# Fitting a minibinder to a Nocardia TetR-family regulator

A protein surface that mixes exposed hydrophobic side chains with charged ones poses an awkward problem: a binder has to cover the greasy parts without leaving nearby charges deprived of both water and a partner. The site considered here, on a putative TetR-family transcriptional regulator from Nocardia, was of this kind, with leucines and prolines lying among glutamates and arginines.

Target sequence: MPGRKAQAARNDGIILAAARAVFLADANAPIAAVAERAGVGISALYRRYPSKEVLLRTLCHEGLRRYNLEADAALEDPDGWQALVGFLERVVDADVHSLTVHLAGTFTPDESMLPDVLHAGEVNTELVRRARGTGKLRPDVTAEDLGLVLESCAAISMPDPARTAQLRRRVLAMLIAGLTVEGDLPGPPPAPGEFAWRWERR

Starting minibinder, 81 residues: GYLERAFATADAIIELYKEDKITDDELQDLLDQLIQAVLDTDDPDVTAEQRERAARRLSRRVAFMGVVHRGKRRKRREANN

In silico complex, binder last:
Amino acid sequence: MPGRKAQAARNDGIILAAARAVFLADANAPIAAVAERAGVGISALYRRYPSKEVLLRTLCHEGLRRYNLEADAALEDPDGWQALVGFLERVVDADVHSLTVHLAGTFTPDESMLPDVLHAGEVNTELVRRARGTGKLRPDVTAEDLGLVLESCAAISMPDPARTAQLRRRVLAMLIAGLTVEGDLPGPPPAPGEFAWRWERR
Amino acid sequence: GYLERAFATADAIIELYKEDKITDDELQDLLDQLIQAVLDTDDPDVTAEQRERAARRLSRRVAFMGVVHRGKRRKRREANN
Repeated sequence: MPGRKAQAARNDGIILAAARAVFLADANAPIAAVAERAGVGISALYRRYPSKEVLLRTLCHEGLRRYNLEADAALEDPDGWQALVGFLERVVDADVHSLTVHLAGTFTPDESMLPDVLHAGEVNTELVRRARGTGKLRPDVTAEDLGLVLESCAAISMPDPARTAQLRRRVLAMLIAGLTVEGDLPGPPPAPGEFAWRWERR
Repeated sequence: GYLERAFATADAIIELYKEDKITDDELQDLLDQLIQAVLDTDDPDVTAEQRERAARRLSRRVAFMGVVHRGKRRKRREANN
């Protein structure tokens, strides 16, 4: 009996990992490509994820949960600056934001995602508030600017995944250094909710 | 308190929108009015930080629910064609 639950959980993880790889390479890929990569029968895949839309929504929602998990963990660091830096590094390393940048808009989002969307906004606000309290974060950066940092890193995509990870960390290092520099940033920061357009079905 | 009522007001606006009783433009106008009221409140139990955090949360809530509902309208139109 315990083995059945453990096998089901492994199968979900395998399917979602395969879906991530297939759809980040080609958002228009057929769901059959996911089944092939995951090593599962297509009928078994459809029993768990009745449509490509459900699979995409589940995949992106898991990315959002991972984001929130990393943010919640970062908030346990008593050093507000290191909490922010460590958070950004772990999110970039886990390649969490690529799902939002590349796959949001390929499905209709669902109201059930709202609590995690709102939580992400709250943890971004708290990470920036605590970092500002250290004196290291430039005063004109807002919680919404974290989206710009993460989108900038996620836009980098090389054919070699190892090289992609290296370049994303290189850009992140430049951006983190820029977060401590005095001066005036041009234009207003993104408005709260402005990145919701990503989820608009295209 | 004041902020709890502000969020209840946003939920009511969102429900009217989900029922198609107000347009996309009316949703945004009502949201803008609510956010301005929150930022301008003189309620002694609400700090400036709390006002700004509430305004951000209201904006995110309405923006995402707008996307969800527009997506549902699009699917209905596509199913009917």

All structures and binding outcomes described here came from computation, not from measurement. In the starting model, the binder laid helix 3 across the site, and K18 reached in from helix 1. Each design was made from the best one so far, the incumbent, and compared with it.

## 1. K18E

K18E reversed the charge of the binder lysine that formed a salt bridge with target E111. When it was introduced into the incumbent, predicted binding was greatly weakened. No reliable binding pose emerged. The likely reason was that an attraction had become a repulsion between two carboxylates.

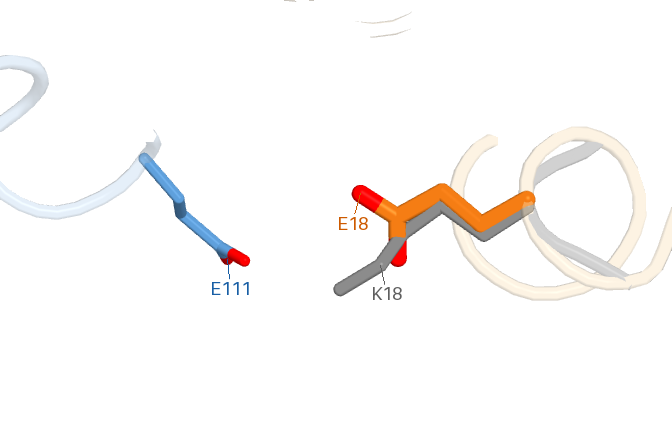
K18E laid onto the earlier pose, with the old side chain in gray, the new one in orange and target E111 in blue. In every panel, a dashed line is a polar contact in that particular model; a bond that most other predictions lack is treated as absent in the text.

## 2. K18Y

K18Y replaced the same partner of target E111 with an uncharged aromatic residue. It was predicted to be highly unfavorable for binding, and again the binder could not be placed with confidence. Since tyrosine brought no negative charge, loss of the salt bridge was the simplest explanation for both results.

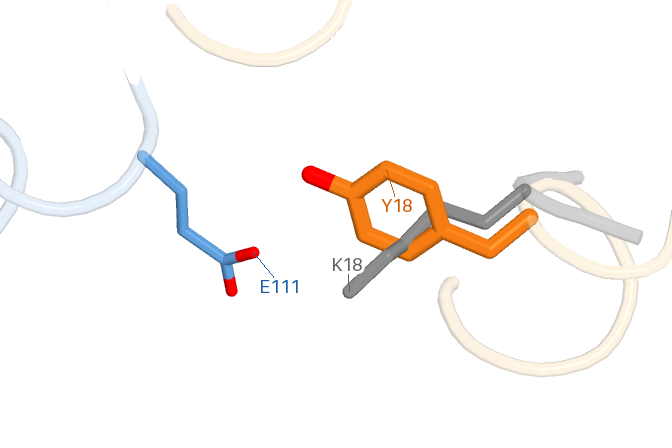
K18Y beside target E111, laid onto the earlier pose.

## 3. R70Q

R70Q removed the charge from a helix 3 arginine that paired with target E200. Introducing it into the binder sharply decreased its predicted affinity and left the pose uncertain. Glutamine can donate hydrogen bonds, but these apparently could not stand in for the ion pair.

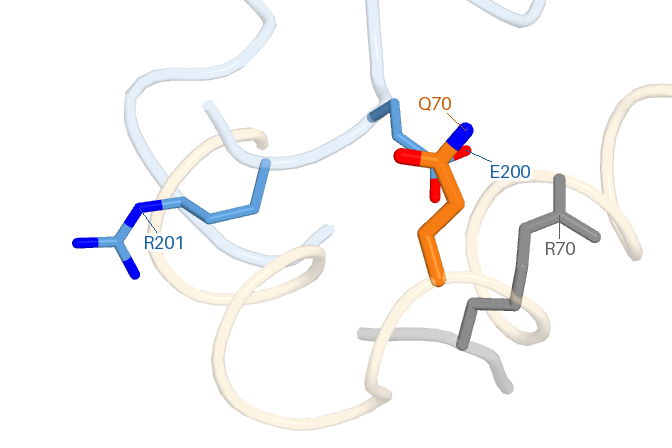
R70Q on the earlier pose, with target E200 and R201.

## 4. E49P, V67R and K75Q

This design combined E49P, V67R and K75Q in helix 3. Binder E49 had grazed target R129, and V67 had rested against target P109, A196, W199 and E200. Binder K75 had paired with target E53 and touched T108, close to the like charge of target R57.

When the three were introduced, modelled binding was much weaker, with no dependable pose. Proline can disrupt a helix, arginine suits a largely nonpolar niche poorly, and glutamine cannot form a salt bridge. Any of these could have contributed.

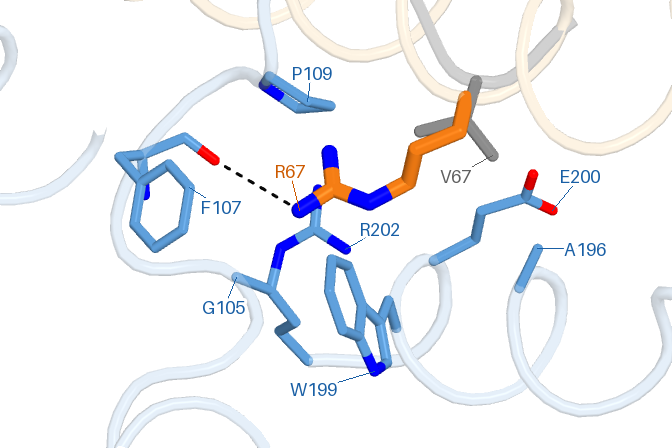
V67R among target G105, F107, P109, A196, W199, E200 and R202.

## 5. F64M

F64M changed the helix 3 phenylalanine that nestled among target P109, M113, L114, V117 and W199. The mutation was computed to be very unfavorable for binding, and no convincing pose remained. Methionine is also hydrophobic, so this patch probably needed the breadth and rigidity of the ring as well.

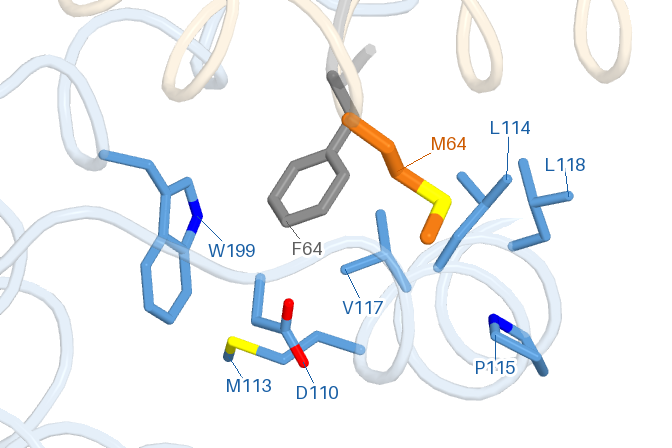
F64M on the earlier pose, with target D110, M113, L114, P115, V117, L118 and W199.

## 6. M65K

M65K placed a charge on the next binder residue, which had leaned on target E111 and L114. Introducing it greatly decreased the expected affinity, and the new contacts could not be established. A lysine near E111 might look attractive, but the cost of shedding its water beside L114 may have outweighed any pairing.

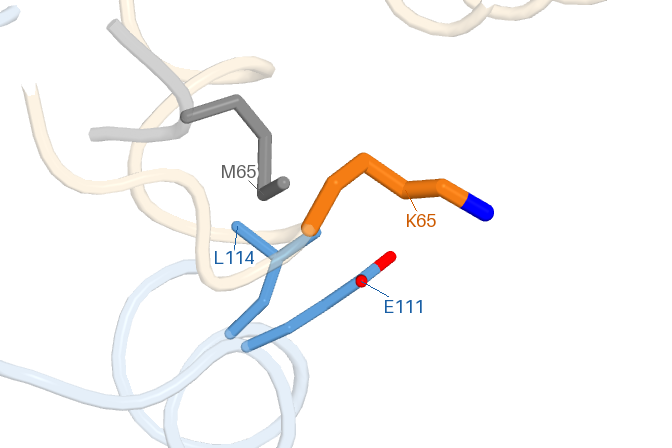
M65K on the earlier pose, next to target E111 and L114.

## 7. R56H, F64Y and K75F

R56H altered a helix 3 arginine that paired with target E144 and touched P192. Alongside it, F64Y added a hydroxyl to the ring in the hydrophobic patch, and K75F removed the partner of target E53. When these entered the incumbent, predicted binding was weakened.

The binder adopted a different pose, in which H56 hydrogen-bonded to the backbone of target Y46 and touched P50, while binder Y64 and F75 made no lasting contact. The original interface had apparently been disrupted, though no single mutation could be blamed.

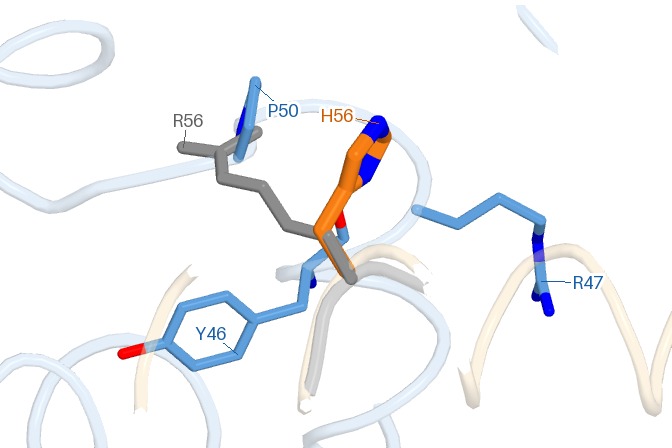
R56H with target Y46, R47 and P50, the old binder laid onto the new pose.

## 8. R56V, A63G and R74K

R56V, A63G and R74K were spread along helix 3. Binder R56 had engaged target E144 and P192, A63 had sat against target G193, and R74 had lain along target R201 and hydrogen-bonded to its backbone. The combination was predicted to be strongly unfavorable for binding, and it gave no trustworthy pose. Valine and glycine both favor helices less than the residues they replaced, which may have compounded any loss of polar contacts.

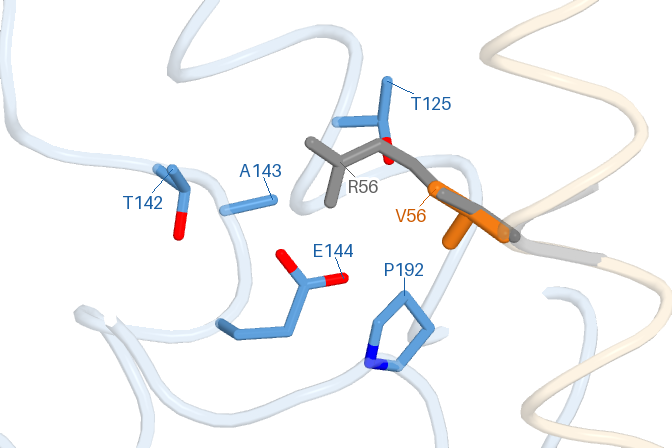
R56V on the earlier pose, with target T125, T142, A143, E144 and P192.

## 9. V67Y, V68I and R74N

V67Y and V68I enlarged two binder valines that touched target P109, the first also reaching A196, W199 and E200. R74N shortened the side chain that met target R201. Introducing them decreased the computed affinity by a wide margin, leaving the pose unresolved. Crowding around P109 was one plausible cause and lost reach at binder position 74 another.

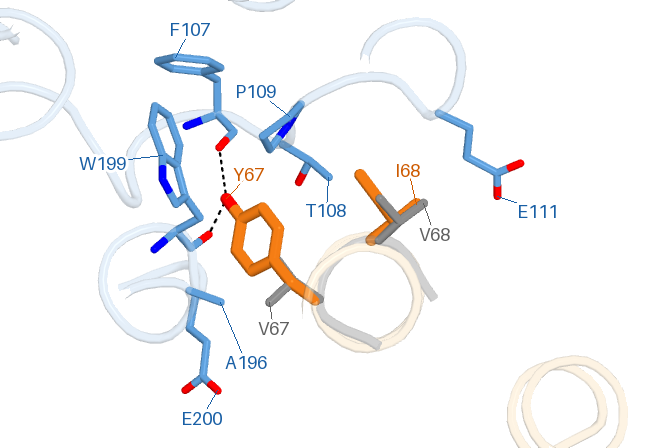
V67Y and V68I with target F107, T108, P109, E111, A196, W199 and E200.

## 10. L58M

L58M changed a helix 3 leucine that had no persistent contact with the target. When it was introduced, predicted binding improved, and this design replaced the start as the incumbent.

M58 made no regular contact either. Elsewhere, binder R61 shifted from target L118 to L114, and binder V68 gained contact with target D110. The more flexible methionine may have let the helix settle differently, but the contacts did not clearly explain the gain.

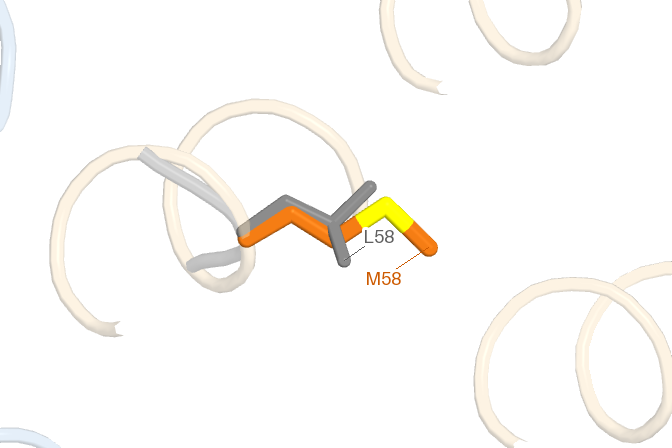
L58M, with no target residue close enough to be drawn.

## 11. V68R

V68R put a long cation where the binder's valine now touched target P109 and D110. It was very unfavorable for modelled binding, and no pose could be assigned with confidence. Despite the acidic residues nearby, the space against P109 probably suited a compact nonpolar group better.

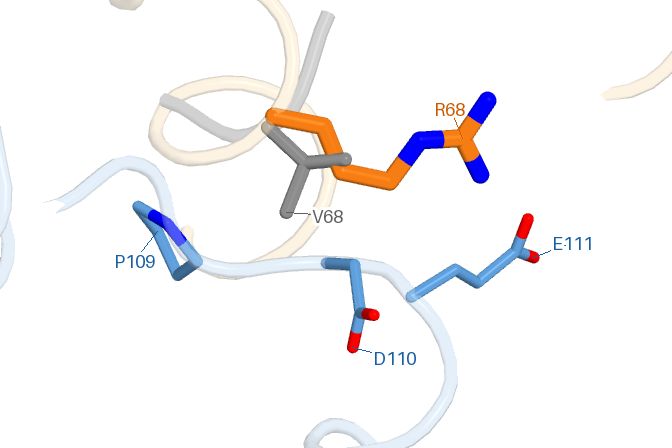
V68R on the earlier pose, with target P109, D110 and E111.

## 12. R56A

R56A cut back to a methyl group the binder arginine that paired with target E144 and touched P192. Introducing it increased the predicted affinity, so the incumbent now carried L58M and R56A.

A56 kept the contact with P192 and gave up the salt bridge. Binder V68 gained contact with target E111, while binder R60 lost a hydrogen bond to target T125. Because R60 also paired with E144, the second arginine may have been dispensable, and alanine offered a small, helix-favoring replacement.

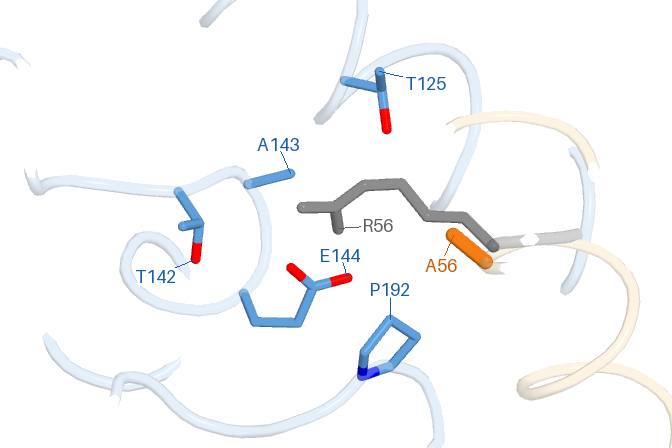
R56A with target T125, T142, A143, E144 and P192.

## 13. M65I

M65I put a branched side chain in place of the binder methionine lying against target E111 and L114. When it was introduced, predicted binding was essentially unchanged, and the incumbent stayed. I65 touched the same residues. Taken with M65K, this suggested that nonpolar character mattered more here than exact shape.

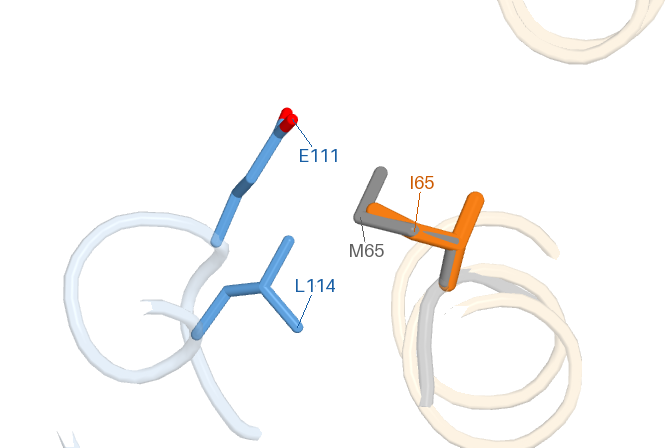
M65I against target E111 and L114.

## 14. F64N, R70K and R74Q

This design combined F64N, R70K and R74Q. In the incumbent, F64 covered target P109, M113, L114 and V117, R70 paired with target E200, and R74 only brushed target R201. The set was computed to be highly unfavorable for binding.

The pose changed, and none of the new side chains held a consistent contact. Loss of the ring was a reasonable suspect given F64M, but its share could not be separated from the others.

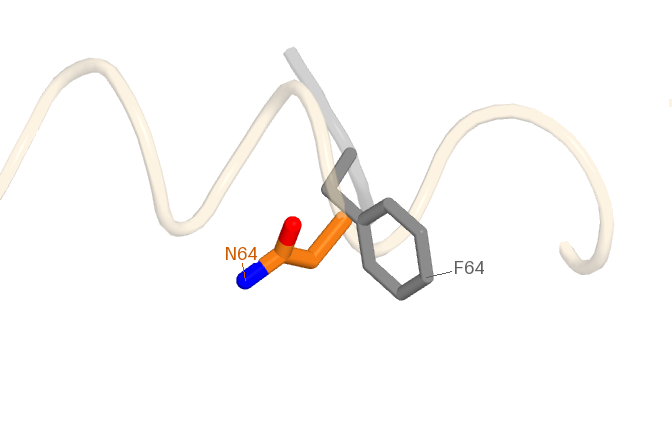
F64N, with the old binder laid onto the new pose and no target residue near enough to draw.

## 15. A56V

A56V enlarged the binder alanine that rested on target P192. Introducing it greatly decreased the predicted affinity, so alanine was retained.

V56 still touched P192. Binder R60 gained a hydrogen bond to the backbone of target G121, and binder V68 lost contact with target E111. These modest shifts hardly explained so large a drop, although valine's branching close to the backbone may have strained the helix or its fit.

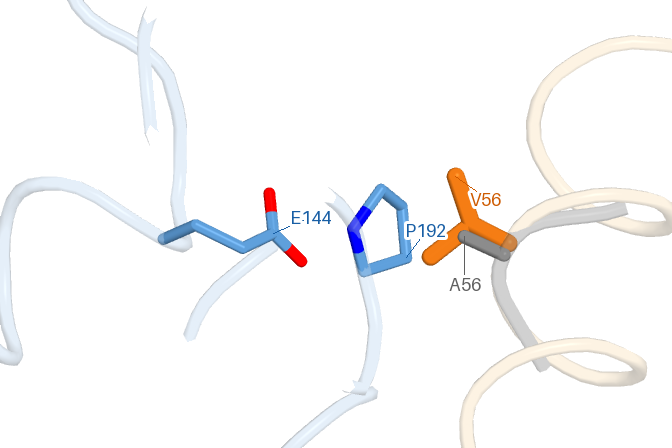
A56V beside target E144 and P192.

## 16. F64T

F64T placed a small, partly polar residue where the binder's ring met target P109, M113, L114 and V117. When it was introduced, computed binding was severely weakened, with no credible pose. Like methionine, threonine presumably could not cover the patch as phenylalanine did.

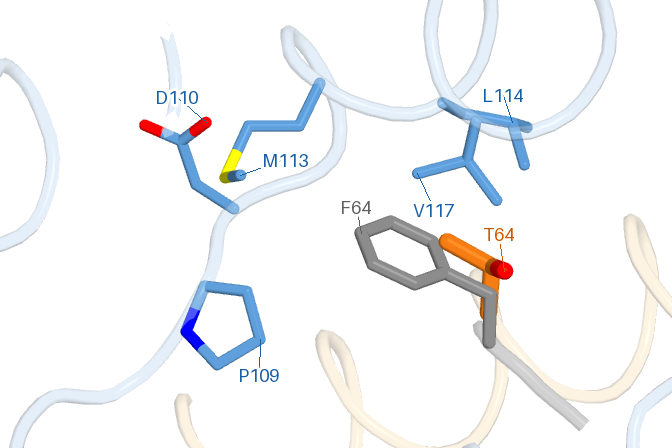
F64T on the earlier pose, with target P109, D110, M113, L114 and V117.

## 17. D29A, R61E and K75E

D29A changed a helix 2 residue with no regular target contact, while R61E and K75E reversed two charges on helix 3. Binder R61 had touched target L114 and L118, and K75 had paired with target E53 while lying near target R57. Together the mutations were favorable for predicted binding, and all three passed into the new incumbent.

Binder E75 formed a salt bridge with target R57 and a hydrogen bond to T108, although it now sat near the like charge of target E53. Binder E61 still touched L114, and A29 remained out of contact. The binder's own R57 lost its salt bridge to target E122, and V68 lost contact with target D110. The new partners of E75 offered a plausible explanation, but none of these mutations was tested alone.

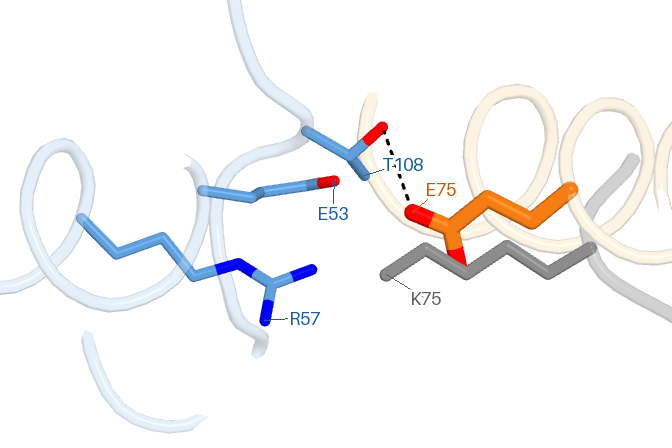
K75E with target E53, R57 and T108.

## 18. G71S

G71S added a small polar side chain to a helix 3 glycine that only skimmed target T108. Introducing it left the predicted affinity about the same, and it was not kept.

S71 touched target P109 and R201 and hydrogen-bonded to the R201 backbone. Binder F64 regained target W199, and binder R74 moved its hydrogen bond from the backbone of target R202 to that of R201. Binder E75 came against R201 but lost its salt bridge to target R57, and binder V67 lost P109. The gains and losses may simply have cancelled.

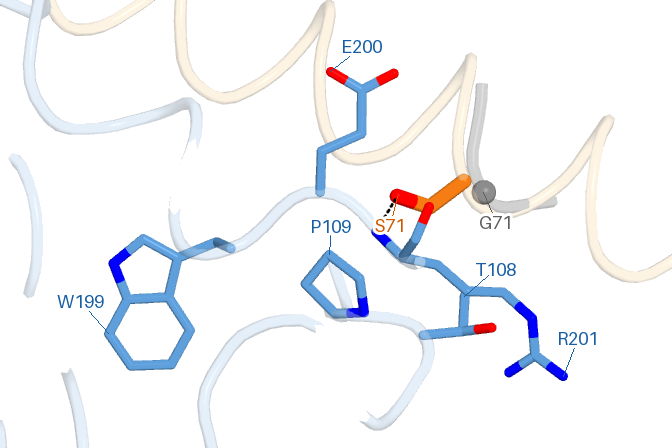
G71S with target T108, P109, W199, E200 and R201.

## The final design and what the target wanted

Design 17 was the best overall, carrying D29A, R56A, L58M, R61E and K75E. It was predicted to bind far better than the start, and its interface was modelled with confidence.

Final sequence: GYLERAFATADAIIELYKEDKITDDELQALLDQLIQAVLDTDDPDVTAEQRERAAARMSREVAFMGVVHRGKRRERREANN

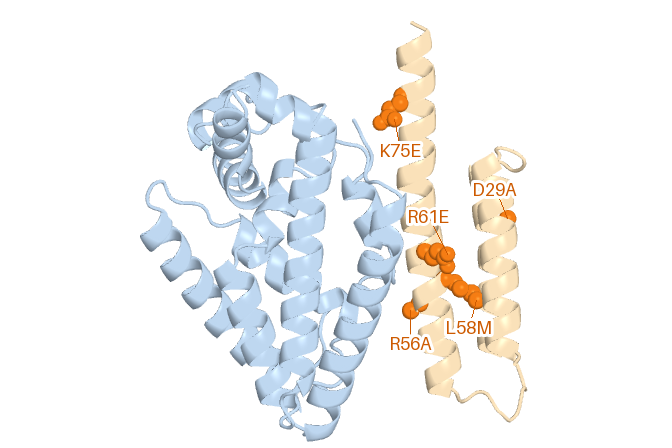
The whole final complex, with the target in pale blue, the binder in pale orange and the side chains that differ from the start as orange spheres.

The predictions favored a helix with a nonpolar center. Phenylalanine at binder position 64 covered target P109, M113, L114 and V117, with methionine or isoleucine at 65 beside it. Valines at binder positions 67 and 68 lay against P109, although 67 was only ever changed alongside other residues. At position 56, facing target P192, alanine did better than arginine or valine. Methionine was preferred to leucine at 58, despite making no steady contact.

Around that center, the predictions favored charges with specific partners: binder K18 with target E111, and binder R70 with target E200. The salt bridges from binder R53 to target E126 and from binder R60 to target E144 persisted but were never tested directly. Glutamate at binder position 75, facing target R57 and T108, was favored as part of a combination with A29 and E61.

The changes to avoid, by these predictions, were replacing the ring at binder position 64, removing the positive charge at 18 or 70, placing valine at 56, and putting a long cationic side chain at 65 or 68 merely because acidic target residues lay nearby.